Our target is an HMA domain-containing protein from Pseudomonadota.

Target sequence: MATAAPADGSTYRLEVAGLACPFCAYGIEKRLNRIEGVERLETHIKEGAVVVAMKEGATLDEATAKRAVEEAGFTLNGFERESSGGSE

Starting minibinder: GLTFRPIDWDEEGAEEHKKAGKAKAIELDGGDLLMAAPIPADDDDDDDEALVVVYSGKTKEWVMTTIPAEDADNEDVLKEVAEEAKEVLS

Here is the predicted structure of the unmutated complex.
């Protein structure tokens, strides 16, 4: 039954307070990569954001993302699933 | 050799971080900069690492790599990292 997942994985933009340097970013990335179903991270230090790409059939809920960011020592200030229209 | 990853940081953020004294900073020739700090291990992380970031004043680009945490304040090691980063950034 595990093969009935959607063709595309979901992508989420996390806005993280205090994500202002690569040292902070690295710690956050280590925590996010441990979340089951995470395929790829794109860290945008200048924007204070991390884009999380999930594997096919996996989703990321806000509570899970918030927990990971807070355990890394930061605060999750925004959580949005990205769509095809989210160019900004 | 070391493996470097590009990162999107800027000079203003780096100056603020350097002034805060949270990382060891080495100013290099040509306006280049190296900064290093240990990354704290947590309960689920067995690795004891330090992050090193290197800036090229020529290209205005940043790269990062990791080294063992014990080397984070070893200037001889950090200078070797800077030389390797220079080859990637050139």
């Amino acid at each position: 039954m595990a093969t009935a997942a959607p063709a595309d994985g979901s992508t989420y933009r996390l806005e993280v307070a205090g994500l202002a340097c690569p040292f902070c970013a690295y710690g956050i990335e280590k925590r996010l990569n441990r979340i089951e179903g995470v395929e790829r991270l794109e860290t945008h230090i200048k924007e204070g954001a991390v884009v999380v790409a999930m594997k096919e059939g996996a989703t990321l809920d806000e509570a899970t993302a918030k927990r990971a960011v807070e355990e890394a020592g930061f605060t999750l200030n925004g959580f949005e699933r990205e769509s095809s229209g989210g160019s900004e | 050799g070391l493996t470097f990853r590009p990162i999107d940081w800027d000079e203003e953020g780096a100056e603020e971080h350097k002034k805060a004294g949270k990382a060891k900073a080495i100013e290099l020739d040509g306006g280049d900069l190296l900064m290093a700090a240990p990354i704290p291990a947590d309960d689920d992380d067995d690795d004891d690492e330090a992050l090193v970031v290197v800036y090229s004043g020529k290209t205005k680009e940043w790269v990062m790599t990791t080294i063992p945490a014990e080397d984070a304040d070893n200037e001889d090691v950090l200078k070797e990292v800077a030389e390797e980063a220079k080859e990637v950034l050139s």

Every structure and outcome here is a computed prediction, not a laboratory measurement.

## Step 1: Positions 8, 10 and 49

We begin by swapping D8Q, D10K and E49W in the binder. Asp8 rests against target His44 and Ile45 and hydrogen-bonds to the backbone of Ile45 and Lys46. Asp10 grazes target Lys46, while Glu49 hydrogen-bonds to target Tyr26 and forms a salt bridge with Lys30.

This variant's predicted affinity for the target decreases sharply. No reliable bound arrangement emerges. Removing acids near target lysines may be the cause, but we cannot separate the swaps.

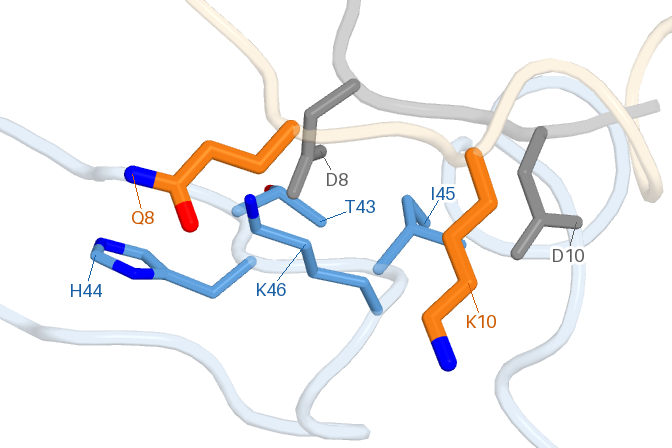
D8Q and D10K near target His44, Ile45 and Lys46, with old side chains gray, new ones orange and target residues blue. Throughout, dashed lines are the polar contacts of just the one model drawn; the description keeps to bonds found in a majority of the models.

## Step 2: Positions 8, 9, 10 and 51

The parent sequence, our best so far, is still the starting design, and it now receives D8E, W9F, D10E and L51D. Between the two aspartates, Trp9 hydrogen-bonds to the backbone of target Ala20 and touches Cys21, Pro22 and Ile45. Leu51 covers target Pro22, Phe23 and Tyr26.

In this variant, predicted recognition of the target is far poorer. The binder cannot be placed with confidence. Phenylalanine lacks tryptophan's hydrogen-bond donor, and aspartate brings charge to a nonpolar patch; either could hurt.

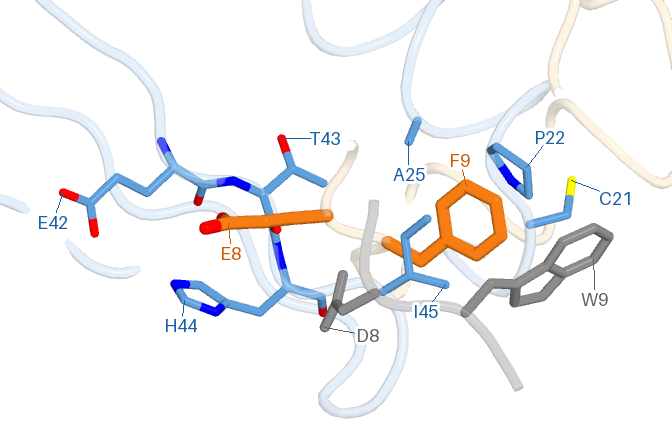
W9F and D8E, overlaid on the parent's pose, near target Cys21, Pro22, His44 and Ile45.

## Step 3: Positions 5, 8 and 51

Next come R5L, D8G and L51G. Arg5 pairs with target Glu29, Asp8 holds the target backbone, and Leu51 covers the nonpolar patch.

Predicted affinity for this variant goes down. Leu5 has no lasting partner, Gly51 only brushes target Phe23, and binder Glu49 loses its hydrogen bond to Tyr26. However, Gly8 makes a backbone-to-backbone hydrogen bond with target Ile45, binder Pro40 reaches target Cys24, and binder Met64 reaches Pro22 and Phe23. These gains may cushion the loss of side chains.

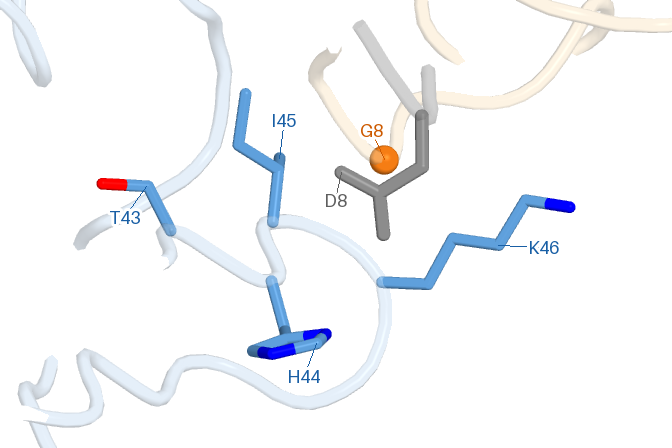
D8G near target His44, Ile45 and Lys46.

## Step 4: Positions 11, 17, 64 and 66

Now take E11I, H17Y, M64R and T66V. In the binder's first helix, Glu11 has no stable target contact, while His17 touches target Cys21 and Phe23. On the fourth strand, Met64 and Thr66 lie against target Tyr26.

Together, these swaps make predicted binding much stronger, and this becomes the parent sequence. Ile11 stays off the interface, and Tyr17, Arg64 and Val66 keep their predecessors' partners. Arg64 also takes over the salt bridge to target Glu29 from binder Arg5. A better-placed charge and more hydrophobic packing at 17 and 66 are plausible reasons, though no single swap can claim the credit.

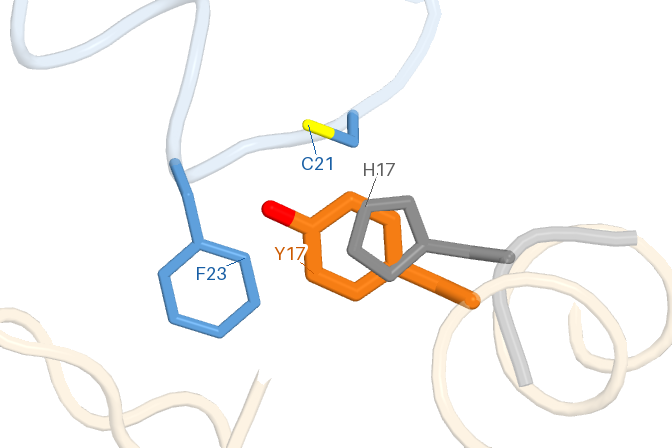
H17Y beside target Cys21 and Phe23.

## Step 5: Positions 7, 8 and 9

On the new parent sequence we try I7V, D8E and W9A. Ile7 touches target Pro22, Asp8 holds target His44 through Lys46, and Trp9 spans target Ala20 through Phe23.

The binder with these swaps is a far weaker predicted hit than the parent sequence. We get no trustworthy complex. Shrinking two nonpolar side chains while lengthening the acid probably spoils this loop's fit.

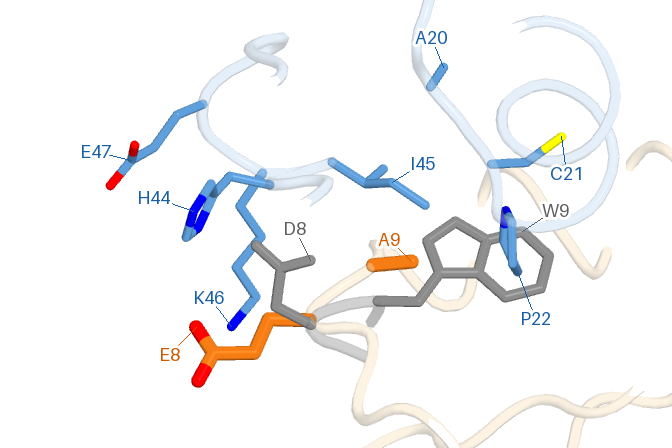
W9A and D8E near target Ala20, Pro22, Ile45 and Lys46.

## Step 6: Positions 8, 64 and 66

Here we have D8E, R64H and V66I. Asp8 bonds to the target backbone, Arg64 pairs with target Glu29, and both Arg64 and Val66 lean on target Tyr26.

The variant's modelled affinity for the target decreases greatly. Ile66 still meets Tyr26, but Glu8 merely skims target Ile45 and His64 has no steady partner. Glutamate may be too long for the backbone hydrogen bonds, and histidine too short and too weakly charged to replace arginine.

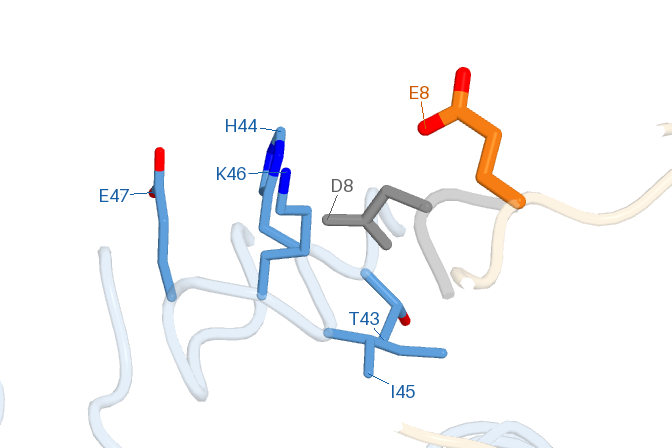
D8E beside target His44, Ile45 and Lys46.

## Step 7: Positions 8, 36, 49 and 64

Consider D8N, A36E, E49D and R64Y. Ala36 grazes target Phe23. The others make polar links to the target: Asp8 to its backbone, Glu49 to Tyr26 and Lys30, and Arg64 to Glu29.

In this variant, computed recognition of the target is much poorer. Asn8 touches Lys46 without the backbone hydrogen bonds, and Glu36 still only grazes Phe23. Asp49 keeps Tyr26 but loses Lys30, and Tyr64 disengages. The missing polar links probably account for the drop.

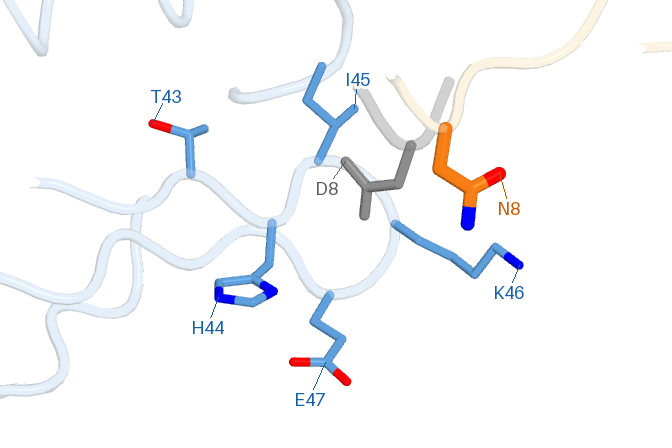
D8N near target His44, Ile45 and Lys46.

## Step 8: Positions 23, 46 and 64

The swaps are A23R, D46E and R64I. Binder Ala23 sits against target Phe23, Asp46 brushes target Arg34, and Arg64 engages target Tyr26 and Glu29.

Predicted affinity for the variant goes down steeply. Arg23 still meets Phe23, Glu46 has no lasting contact, and Ile64 just skims target Pro22. Binder Asp8 also loses its hydrogen bond to target Lys46, and binder Asp42 its packing against Arg31. Isoleucine cannot form a salt bridge, which likely contributes.

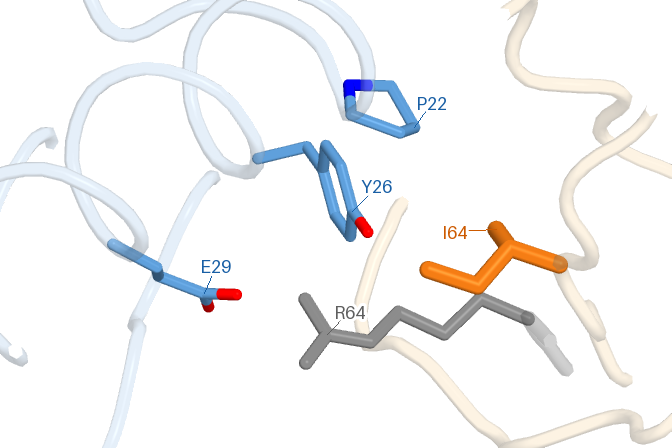
R64I near target Pro22, Tyr26 and Glu29.

## Step 9: Positions 3, 8 and 53

We move to T3I, D8E and V53P. Thr3 has no stable target contact, Asp8 holds the target backbone, and Val53 covers target Pro22 and Phe23.

These swaps make predicted binding much weaker. Ile3 remains unengaged, Glu8 only grazes target Ile45 and Lys46, and Pro53 retains Phe23 alone. Binder Trp9 loses its hydrogen bond to target Ala20. Glutamate again seems a poor fit, and proline, lacking a backbone NH, may disturb the third strand.

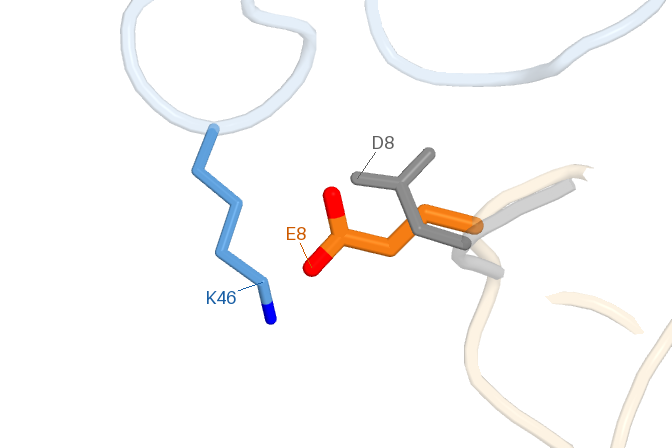
D8E near target Lys46, with the parent binder overlaid on the variant's pose.

## Step 10: Positions 35, 37 and 45

Now come M35D, A37V and D45N. Met35 brushes target Phe23, Ala37 sits against that ring, and Asp45 forms salt bridges with target Lys30 and Arg34.

This binder is a much weaker predicted hit than the parent sequence. Asp35 and Val37 meet Phe23 much as before, but binder Ala23 loses it, and Asn45 only skims Lys30. Lost charge pairing may combine with crowding around the ring.

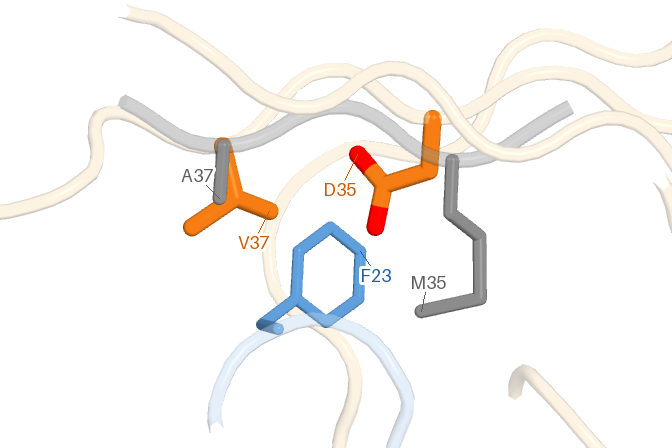
A37V and M35D beside target Phe23.

## Step 11: Positions 35, 45, 49 and 64

Take M35F, D45F, E49W and R64H. Met35 lies at the edge of target Phe23, Asp45 and Glu49 pair with target Lys30, and Arg64 pairs with target Glu29.

The variant's expected affinity for the target decreases sharply. There is no dependable complex to inspect, but replacing salt-bridging residues with rings presumably spoils the match to the target's charged helix.

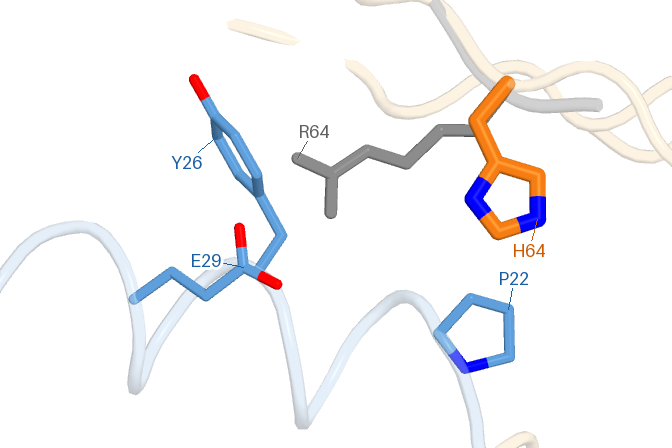
R64H, overlaid on the parent's pose, near target Pro22, Tyr26 and Glu29.

## Step 12: Positions 5, 42 and 51

Next are R5E, D42A and L51K. Arg5 now has no steady partner, Asp42 pairs with target Arg31 and Arg34, and Leu51 covers target Pro22, Phe23 and Tyr26.

In this variant, modelled recognition of the target is far poorer. The binder's placement is uncertain. Burying lysine against nonpolar rings is probably costly, as is removing the arginines' acidic partner.

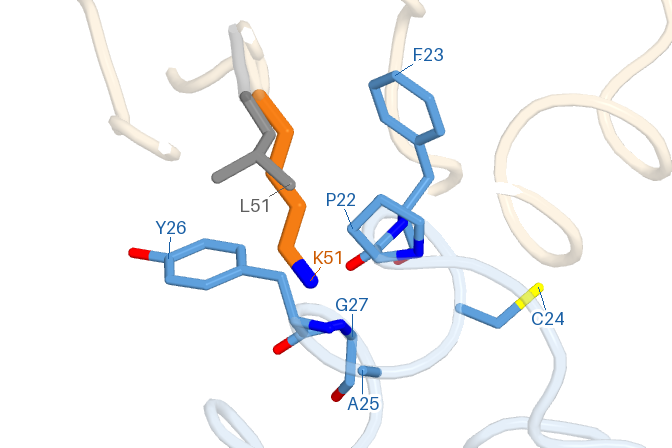
L51K, overlaid on the parent's pose, near target Pro22, Phe23 and Tyr26.

## Step 13: Positions 9, 37, 42 and 51

Here the swaps are W9M, A37W, D42Y and L51I. Trp9, Ala37 and Leu51 all border target Phe23, while Asp42 faces target Arg31 and Arg34.

Predicted affinity for this variant goes down a long way. No convincing binding mode appears. Tryptophan may be too bulky at 37, methionine cannot supply Trp9's hydrogen bond, and tyrosine lacks Asp42's charge.

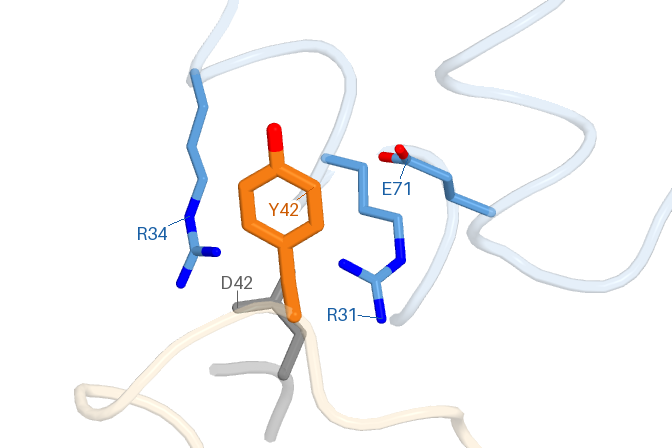
D42Y near target Arg31, Arg34 and Glu71.

## Step 14: Positions 5, 8, 36 and 49

We turn to R5Y, D8N, A36Y and E49W. Arg5 is unengaged and Ala36 skims target Phe23. Asp8 bonds to the target backbone, and Glu49 to target Tyr26 and Lys30.

The combination makes computed binding far weaker. Without a reliable complex, contacts cannot tell us why, although the loss of the acids at 8 and 49 echoes step 1.

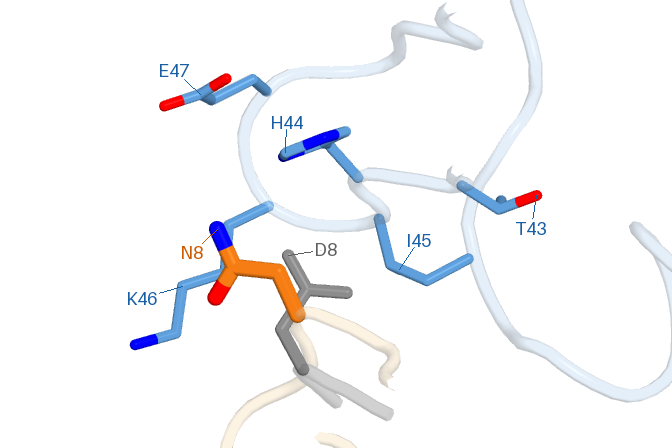
D8N beside target His44, Ile45 and Lys46.

## Step 15: Positions 9, 17, 35 and 49

Consider W9Y, Y17E, M35P and E49I. Trp9 and Tyr17 both touch target Cys21 and Phe23, Met35 grazes Phe23, and Glu49 holds target Tyr26 and Lys30.

The resulting binder is a far weaker predicted hit than the parent sequence. It finds no well-defined position on the target. Reduced aromatic packing, a proline in the second strand and the missing acid at 49 could each contribute.

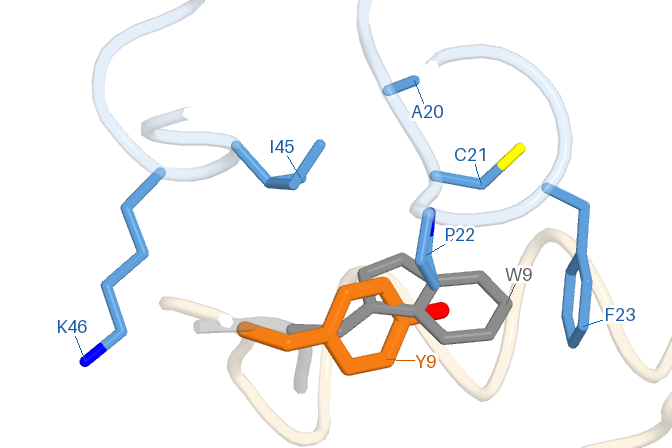
W9Y near target Ala20, Cys21, Pro22 and Phe23.

## Step 16: Positions 11, 17, 39 and 64

Now we try I11E, Y17I, I39V and R64Q. Ile11 is off the interface. Tyr17 touches target Cys21 and Phe23, Ile39 target Phe23 and Tyr26, and Arg64 target Tyr26 and Glu29.

This variant's predicted affinity for the target decreases greatly. Glu11 stays unengaged, Ile17 keeps only Cys21, Val39 keeps only Tyr26, and Gln64 brushes target Pro22 and Tyr26. Binder Val53 also lets go of Phe23. Binder Arg5 regains Glu29, but that apparently cannot offset uncovering Phe23 and losing Arg64.

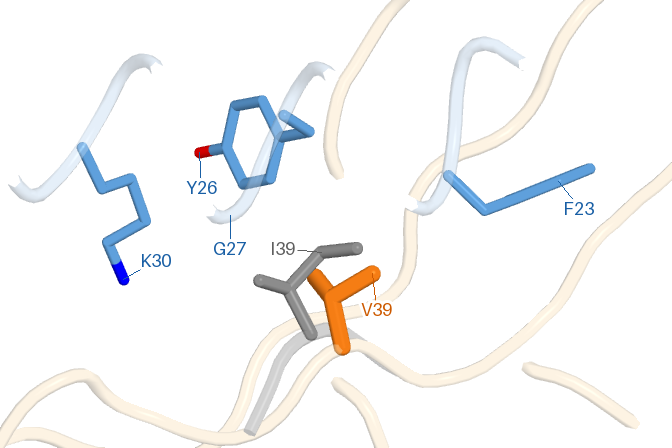
I39V near target Phe23, Tyr26, Gly27 and Lys30.

## Step 17: Positions 13, 15 and 47

The swaps here are G13E, E15K and D47E. Gly13 and Glu15 sit in the first helix without stable target contacts, and Asp47 grazes target Lys30 from a loop.

In this variant, predicted recognition of the target is better, so it becomes the parent sequence. Glu13 just reaches target Ala20, while Lys15 and Glu47 have no steady partners. Binder Asp42 and Arg64 stop packing against target Arg31 and Tyr26, respectively, but keep their salt bridges. The contacts do not explain the gain; replacing glycine may stabilize the helix.

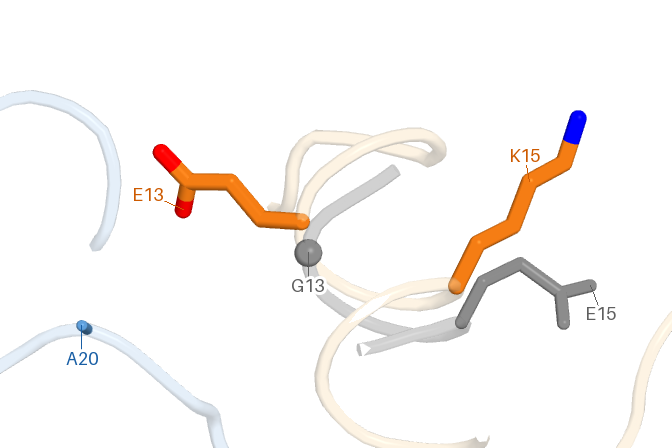
G13E and E15K with target Ala20.

## What this target wants

The best design overall carries E11I, H17Y, M64R and T66V from step 4, plus G13E, E15K and D47E from step 17. It is predicted to bind far better than the start, with a confidently modelled interface.

Final sequence: GLTFRPIDWDIEEAKEYKKAGKAKAIELDGGDLLMAAPIPADDDDDEDEALVVVYSGKTKEWVRTVIPAEDADNEDVLKEVAEEAKEVLS

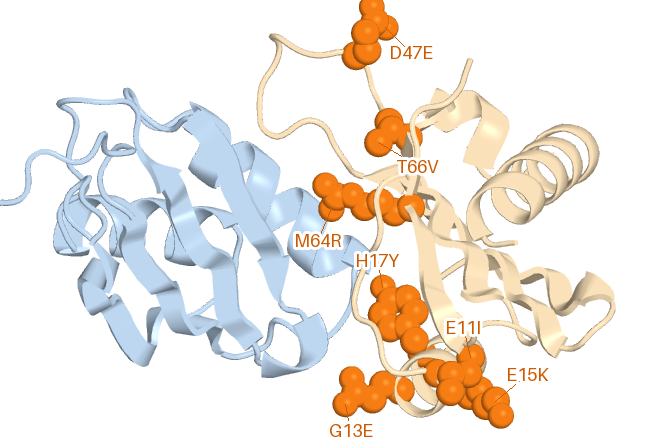
The whole final complex, with the target pale blue, the binder pale orange and side chains that differ from the start as orange spheres.

The predictions favor a nonpolar cover over target Pro22, Phe23 and Tyr26. The binder builds it from aromatic Trp9 and Tyr17, aliphatic Ile7, Ile39, Leu51, Val53 and Val66, and small Ala23 and Ala37.

Around that cover, they favor well-matched polar groups. Binder Asp8 hydrogen-bonds to the backbone of target Ile45 and Lys46, and Trp9 to that of target Ala20. The target's helix calls for opposite charges on the binder: Arg64 for Glu29, Glu49 for Lys30, Asp42 for Arg31 and Arg34, and Asp43 also for Arg34.

They disfavor charge or glycine at binder position 51, proline in the strands, and thinner packing around target Phe23. Every variant replacing Asp8, Trp9, Glu49 or Arg64 is predicted to fare worse, even with similar side chains. Because the swaps always come in groups, these preferences remain inferences from recurring patterns.